# Reading a minibinder's interface with a carrier domain

The binder covers a mostly helical patch of its target, Carrier domain-containing protein, where exposed hydrophobic side chains lie among small polar and charged ones. The binder itself is a 66-residue minibinder. All structures and outcomes here are computed predictions, with no affinity measurements behind them.

Target sequence: MRDRLADTVTAVWTEVLGIDGIGPDDDFFDLGGDSLVATRLTALLEQRLGVAIDVLTVFDHPTIGELVTELEKAHGDRL

Starting binder sequence: SEYRRRILMTILEDFIAWFKKNPEVDRDMLAEAQWFLAKFDDYLEEHGDKKLLAELKRIVAEKAAQ

Structure prediction before any mutation:
């Protein structure tokens, strides 16, 4: 379900960025993310969601809203 | 694609730079580099810079032995 997926993605972003109150339209890289933090985000998302995620997905979809939409599109039947 | 290669090469270079600036063992960063290498080794052997890939592998092996 999208609400549960969005909650999981938000939790991972909060953990890797170390900040609270992240909204669905906040840009990962504007919030202080870089390539190594994006790699950590991707690895944690794979672990939490149980699906393979390409690091490019984070670069191409740098907001929570965009990322959730893409993950639903690519993996929706497994999530 | 050239875009994917550039992103993965940037990450590779950033890991190397990070470890050079941070000589003490950081287990979280080591684990992230190991995940990255396991995930993208085949791609980077074929499409990336083999010398830089070998350098990160050497750094990771050295840190893992500590």
């Amino acid at each position: 379900m999208r609400d549960r997926l969005a909650d999981t993605v938000t939790a991972v972003w909060t953990e890797v960025l170390g900040i609270d109150g992240i909204g669905p339209d906040d840009d990962f890289f504007d919030l202080g993310g870089d390539s190594l933090v994006a790699t950590r985000l991707t690895a944690l998302l794979e672990q939490r969601l149980g699906v393979a995620i390409d690091v490019l997905t984070v670069f191409d979809h740098p907001t929570i809203g965009e990322l959730v939409t893409e993950l639903e599109k690519a993996h929706g039947d497994r999530l | 694609s050239e875009y994917r290669r550039r992103i993965l090469m940037t990450i590779l270079e950033d890991f190397i730079a990070w470890f050079k600036k941070n000589p003490e063992v950081d287990r979280d960063m080591l684990a992230e580099a190991q995940w990255f290498l396991a995930k993208f080794d085949d791609y980077l052997e074929e499409h990336g810079d083999k010398k830089l890939l070998a350098e990160l592998k050497r750094i990771v092996a050295e840190k893992a032995a500590q």

One side of the target patch presents S35, L36, T39, R40, T42, A43 and E46. A loop carrying A52, I53 and D54 leads to the other side, formed by V55, L56, F59 and D60. The binder lays helices 1 and 2 across this surface. Each step makes a change to the binder, starting from the best design so far, and is judged against that design.

## Step 1

Q: Would you expect F to R at position 15 to destabilise the binder–target complex?

A: Yes, the complex is likely much less stable. F15, on helix 1, rests against target L36 and T39, whereas the arginine variant has no reliable modelled pose. A flexible, charged side chain probably suits these nonpolar contacts poorly. F15 stays.

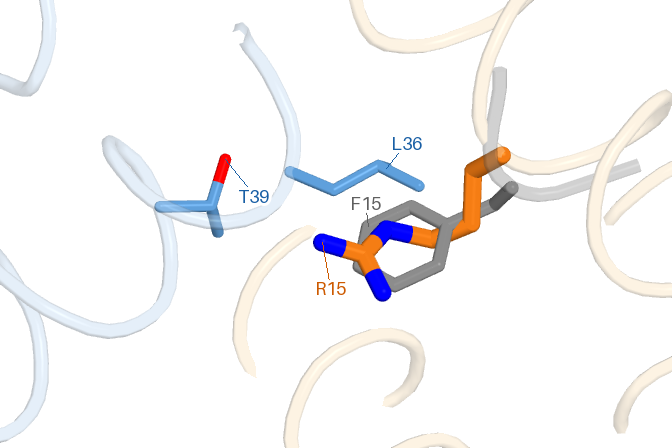
F to R at position 15, with the old side chain in gray, the new one in orange, and target L36 and T39 in blue. In every panel, a dashed line is a polar contact in that particular model; some don't hold up in repeat predictions, and the text doesn't count them.

## Step 2

Q: Is I to M at position 11 worth making?

A: Probably not; binding is predicted to fall sharply. I11, on helix 1, touches target S35 and V55. With methionine, the binder cannot be placed with confidence. Both residues are hydrophobic, so isoleucine's shorter, branched shape may matter. I11 stays.

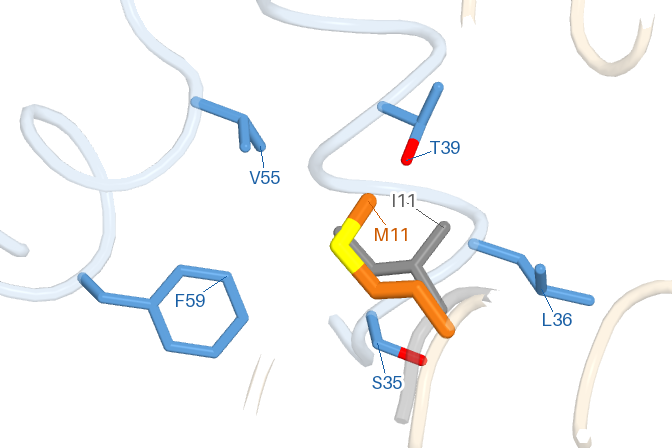
I to M at position 11, with target S35, L36, T39, V55 and F59.

## Step 3

Q: Does L to V at position 12 make the binder less effective at binding the target?

A: No, it is predicted to be more effective. Neither side chain at this helix 1 position keeps in contact with the target, so the contacts do not explain the gain. V12 is carried forward.

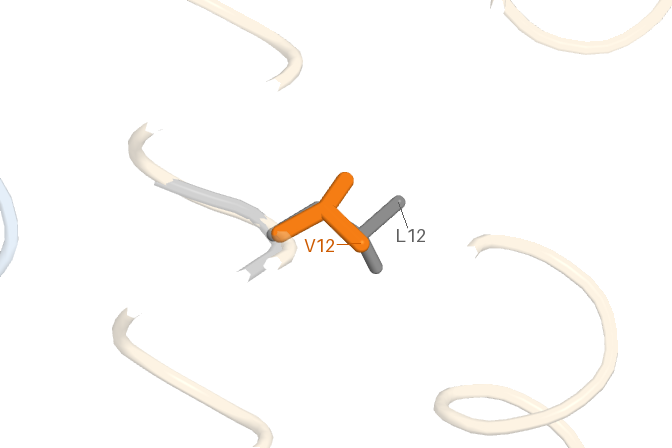
L to V at position 12, with no target residue near enough to draw.

## Step 4

Q: Would you expect I to N at position 11 to destabilise the complex?

A: Yes, a large loss of stability is predicted. In the best design so far, I11 leans on target V55; with asparagine, the binding arrangement is uncertain. A polar amide is probably a poor partner for valine's methyl groups. The change is dropped.

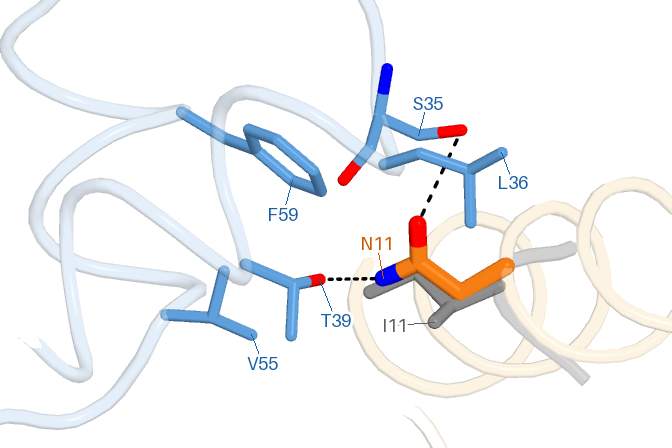
I to N at position 11, with target S35, L36, T39, V55 and F59.

## Step 5

Q: Consider K to Y at position 39. Is it worth it?

A: Probably not; predicted binding drops steeply. K39, on helix 2, forms a salt bridge with target E46. Tyrosine only grazes target E46, A52 and I53, apparently giving up the charge pairing for little in return. K39 stays.

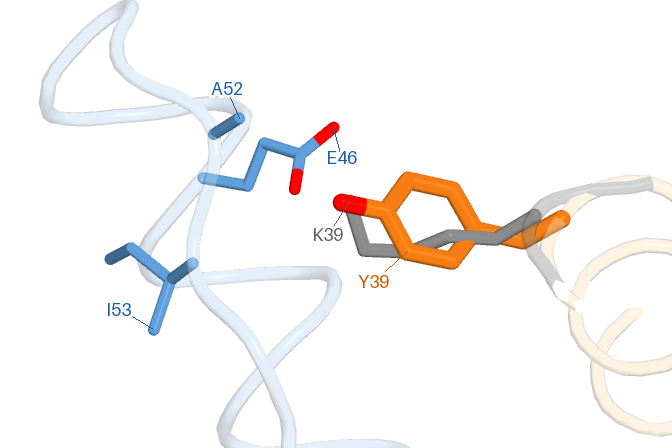
K to Y at position 39, near target E46, A52 and I53.

## Step 6

Q: Does R to M at position 4 leave the binder less effective?

A: Yes, far less effective in the prediction. R4, on helix 1, makes a salt bridge with target D54 and lies against target L56. The methionine variant yields no trustworthy pose. Methionine could offer nonpolar contact, but it has no charge to pair with aspartate. R4 stays.

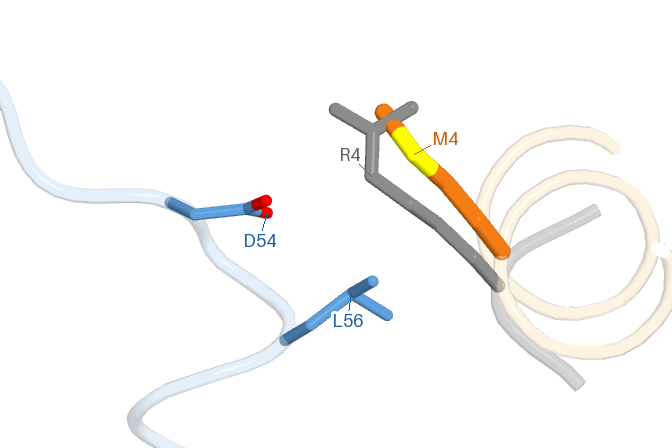
R to M at position 4, beside target D54 and L56.

## Step 7

Q: Would you expect I in place of R, that is, R to I at position 4, to destabilise the complex?

A: Yes, the complex is likely to be greatly destabilised. Arginine's contacts with target D54 and L56 again give way to an uncertain placement. Flexible and branched hydrophobic replacements both fare badly, which suggests that the salt bridge matters. R4 is kept.

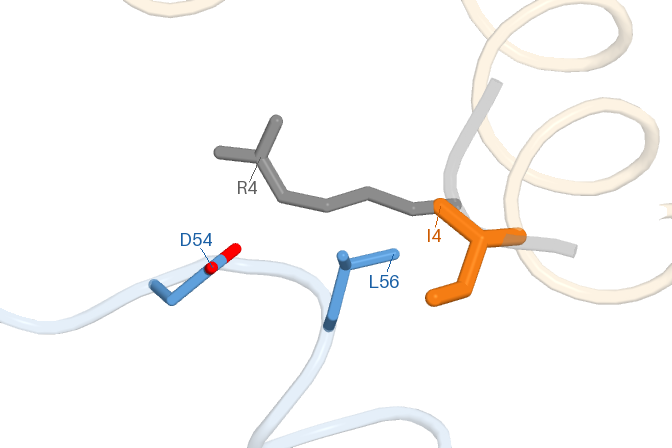
R to I at position 4, beside target D54 and L56.

## Step 8

Q: Is W to Y at position 35 worthwhile?

A: Probably not; binding is predicted to fall. W35, on helix 2, spreads over target T39, T42 and A43. Of these, tyrosine keeps only A43, while adding a hydrogen bond to target E46. Binder K39 gains a hydrogen bond to the target I53 backbone, but binder F15 loses target T39. The new bonds seem not to repay the lost packing, and W35 stays.

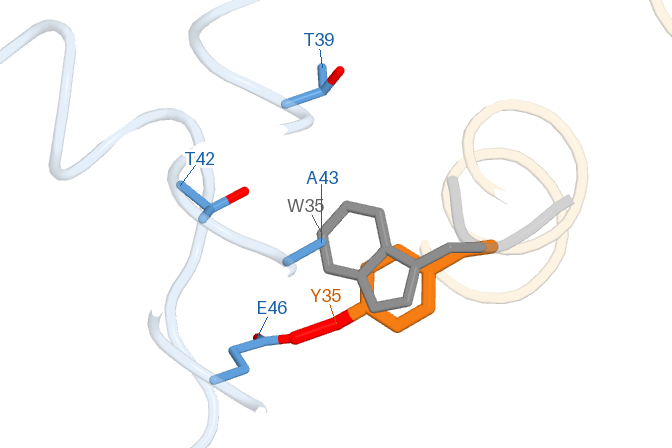
W to Y at position 35, with target T39, T42, A43 and E46.

## Step 9

Q: Does D to I at position 14 make the binder less effective?

A: Yes, it is expected to bind far less well. D14, on helix 1, hydrogen-bonds to target S35 and touches target L36. Isoleucine's side chain cannot make that bond, which may be why no dependable pose emerges. D14 stays.

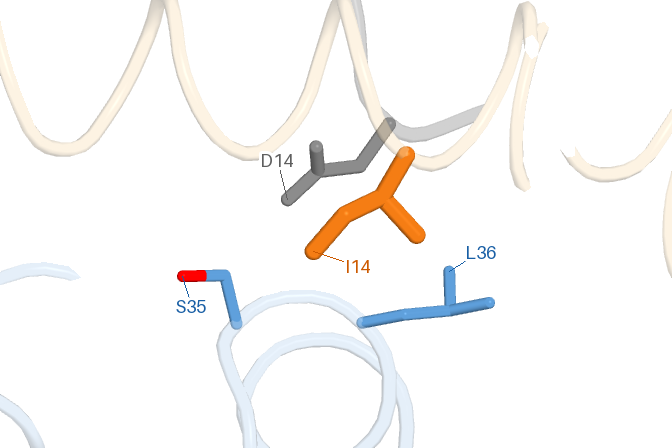
D to I at position 14, next to target S35 and L36.

## Step 10

Q: Would you expect W to S at position 35 to destabilise the complex?

A: Yes, severe destabilisation is predicted. Where tryptophan covers target T39, T42 and A43, serine makes no lasting contact. Binder F15 and F36 also lose target T39, although binder K39 gains a hydrogen bond to the target I53 backbone. Serine is probably too small to span this surface. W35 stays.

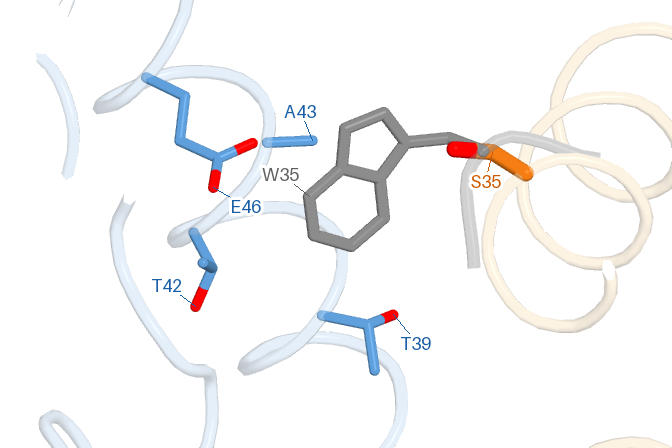
W to S at position 35, with target T39, T42, A43 and E46.

## Step 11

Q: What about I to Q at position 11: is it worth it?

A: Probably not; a large fall in binding is predicted. Isoleucine meets target V55, while the glutamine variant has no clear placement. Glutamine reaches farther than asparagine, but extra length does not appear to make an amide acceptable here. I11 stays.

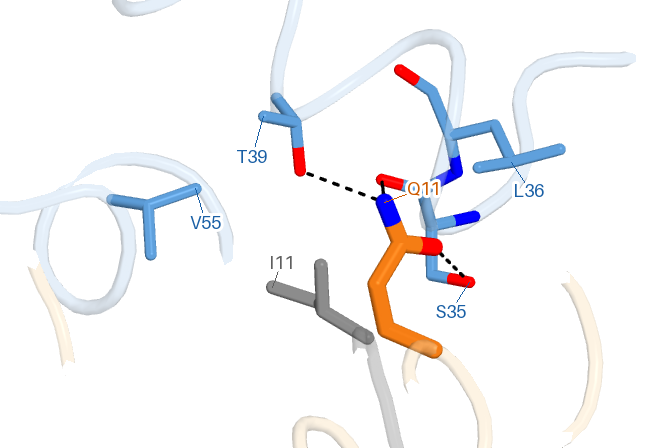
I to Q at position 11, with target S35, L36, T39 and V55.

## Step 12

Q: Does I to E at position 7 render the binder less effective?

A: Yes, modelled binding is much weaker. At this helix 1 position, both residues contact target L56 and F59. Binder Y3 loses target L56, while binder I11 and W35 pick up target F59 and E46, respectively. The likely cost is pressing a water-loving carboxylate against hydrophobic side chains, even though the contacts persist. I7 stays.

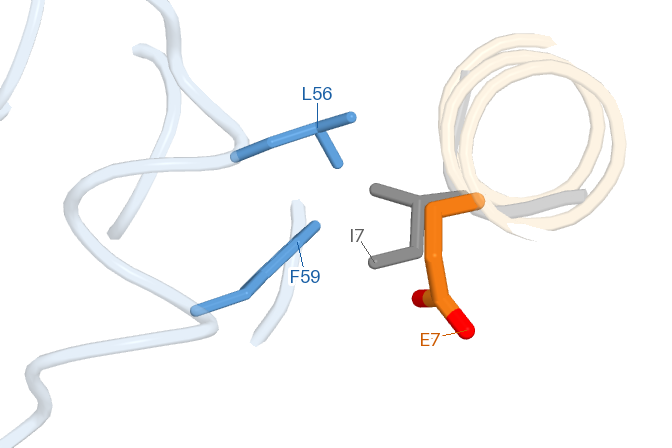
I to E at position 7, against target L56 and F59.

## Step 13

Q: Would you expect E to L at position 32 to destabilise the complex?

A: No, the complex is likely stabilised. E32, on helix 2, lies against target R40 without a steady salt bridge. Leucine keeps that contact and also reaches target T39, plausibly suiting the nonpolar parts of both residues. L32 is carried forward alongside V12.

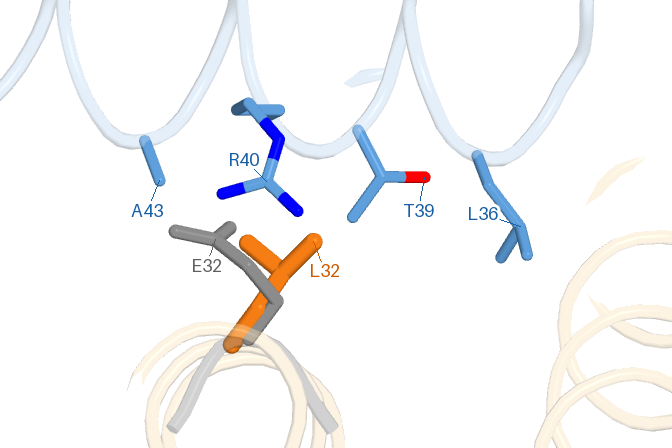
E to L at position 32, with target L36, T39, R40 and A43.

## Step 14

Q: Is D to S at position 14 worth making?

A: Not for binding, which is expected to stay about the same. Like aspartate, serine hydrogen-bonds to target S35 and touches target L36. Together with the isoleucine result, this suggests that the hydrogen bond matters more than the negative charge. The best design so far keeps D14.

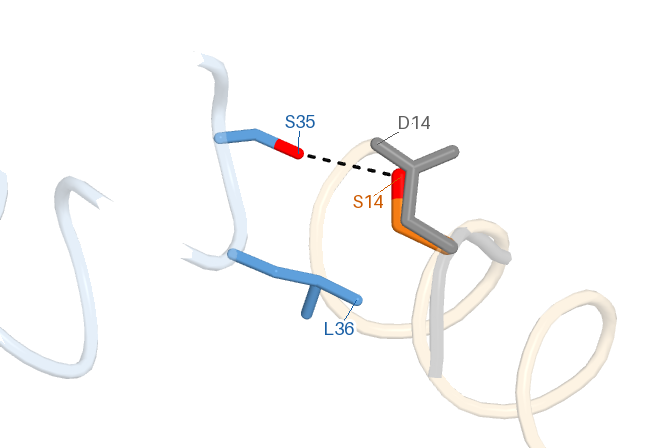
D to S at position 14, next to target S35 and L36.

## Step 15

Q: Does F to Y at position 40 make the binder less effective?

A: No, predicted binding improves. F40, on helix 2, sits against target V55. Tyrosine preserves that contact and adds hydrogen bonds to target D54 and the V55 backbone. Binder L8 now meets target L56, and binder K39 bonds to the target I53 backbone. The added hydroxyl probably helps anchor the helix beside the target loop. Y40 is carried forward.

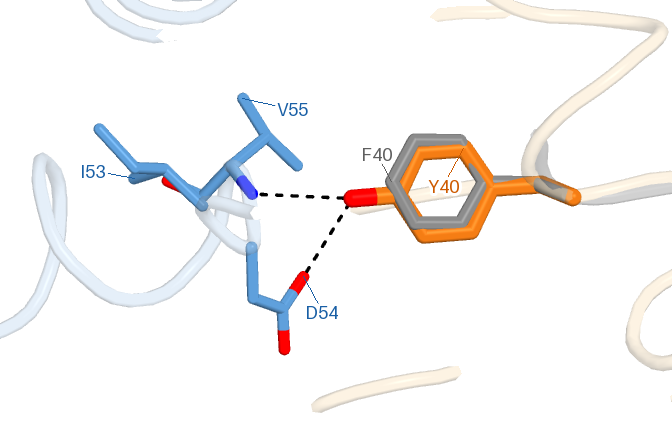
F to Y at position 40, with target I53, D54 and V55.

## Step 16

Q: With L32 and Y40 in place, would you expect W to Y at position 35 to destabilise the complex?

A: No, stability likely stays about the same. Both rings contact target T39, A43 and E46 and hydrogen-bond to E46, though tyrosine gives up target T42. Binder F36 gains contact with target T39 as binder F15 loses it. Unlike in step 8, tyrosine itself reaches T39, which may explain why the same change is now tolerated. W35 stays.

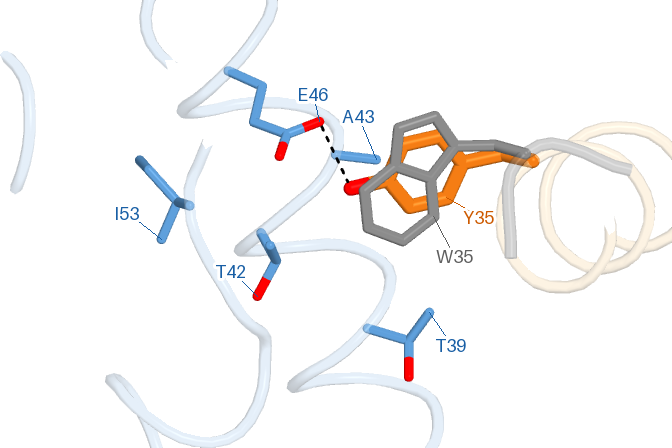
W to Y at position 35, with target T39, T42, A43, E46 and I53.

## Step 17

Q: Consider I to S at position 11. Is it worthwhile?

A: Probably not; binding is predicted to weaken. Serine loses isoleucine's contact with target V55 and merely brushes target S35, L36 and T39. Binder W35 gains contact with V55, seemingly without making up the difference. All the replacements tried here point to a need for both hydrophobicity and a fitting shape. I11 stays.

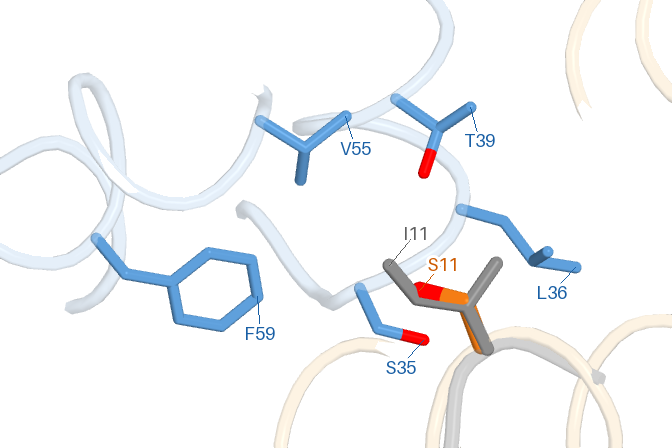
I to S at position 11, with target S35, L36, T39, V55 and F59.

## Step 18

Q: Does L to A at position 32 leave the binder less effective?

A: No, it is predicted to be about equally effective. Alanine still touches target R40 but loses target T39, which binder F36 picks up. Leucine's earlier gain may therefore owe more to removing glutamate than to adding contact. L32 stays.

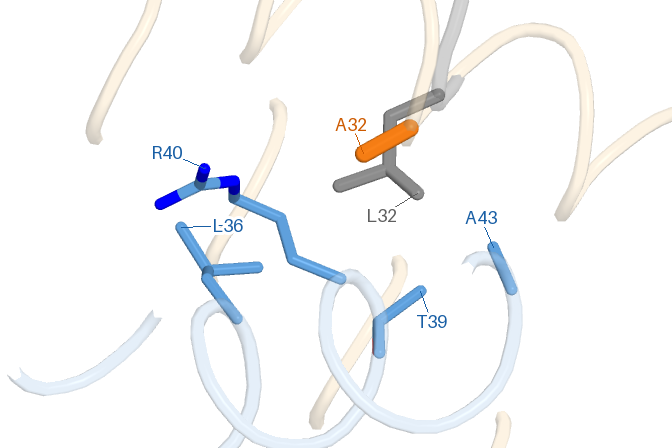
L to A at position 32, with target L36, T39, R40 and A43.

## What the target asks of a binder

The best design overall combines L to V at position 12, E to L at position 32 and F to Y at position 40. It is predicted to bind far better than the start, and its interface is modelled with confidence.

Final binder sequence: SEYRRRILMTIVEDFIAWFKKNPEVDRDMLALAQWFLAKYDDYLEEHGDKKLLAELKRIVAEKAAQ

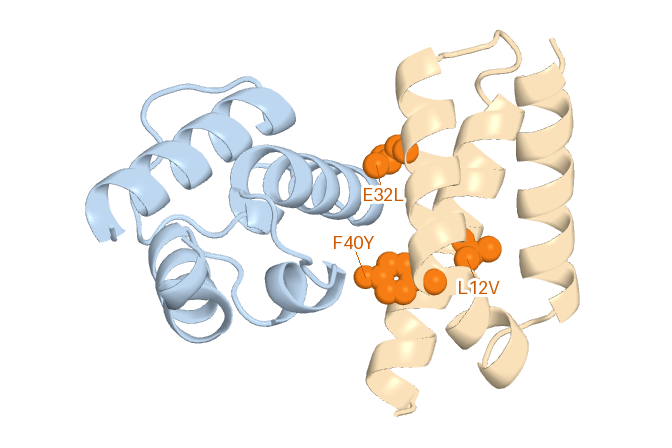
The final complex, with the target in pale blue, the binder in pale orange and the side chains that differ from the start as orange spheres.

On binder helix 1, the predictions favor hydrophobic side chains in the middle of the interface: I7 against target L56 and F59, I11 against target V55, and F15 against target L36 and T39. Flanking these, they favor a positive R4 for target D54 and a small hydrogen-bonding residue, D or S, at position 14 for target S35. Valine is preferred to leucine at position 12, for no evident contact reason. Binder Y3, L8 and W18 also touch the target, but their alternatives are untested.

On helix 2, the predictions favor nonpolar L or A at position 32 and a large aromatic at position 35, where W is more dependable than Y. They also favor K39 to pair with target E46, and Y40 to combine packing and hydrogen bonding around target D54 and V55.

The predictions argue against putting a charge at binder position 7 or 15, replacing I11 with a polar residue or methionine, giving up the salt bridges at 4 and 39, removing the hydrogen bond at 14, and shrinking position 35 to serine.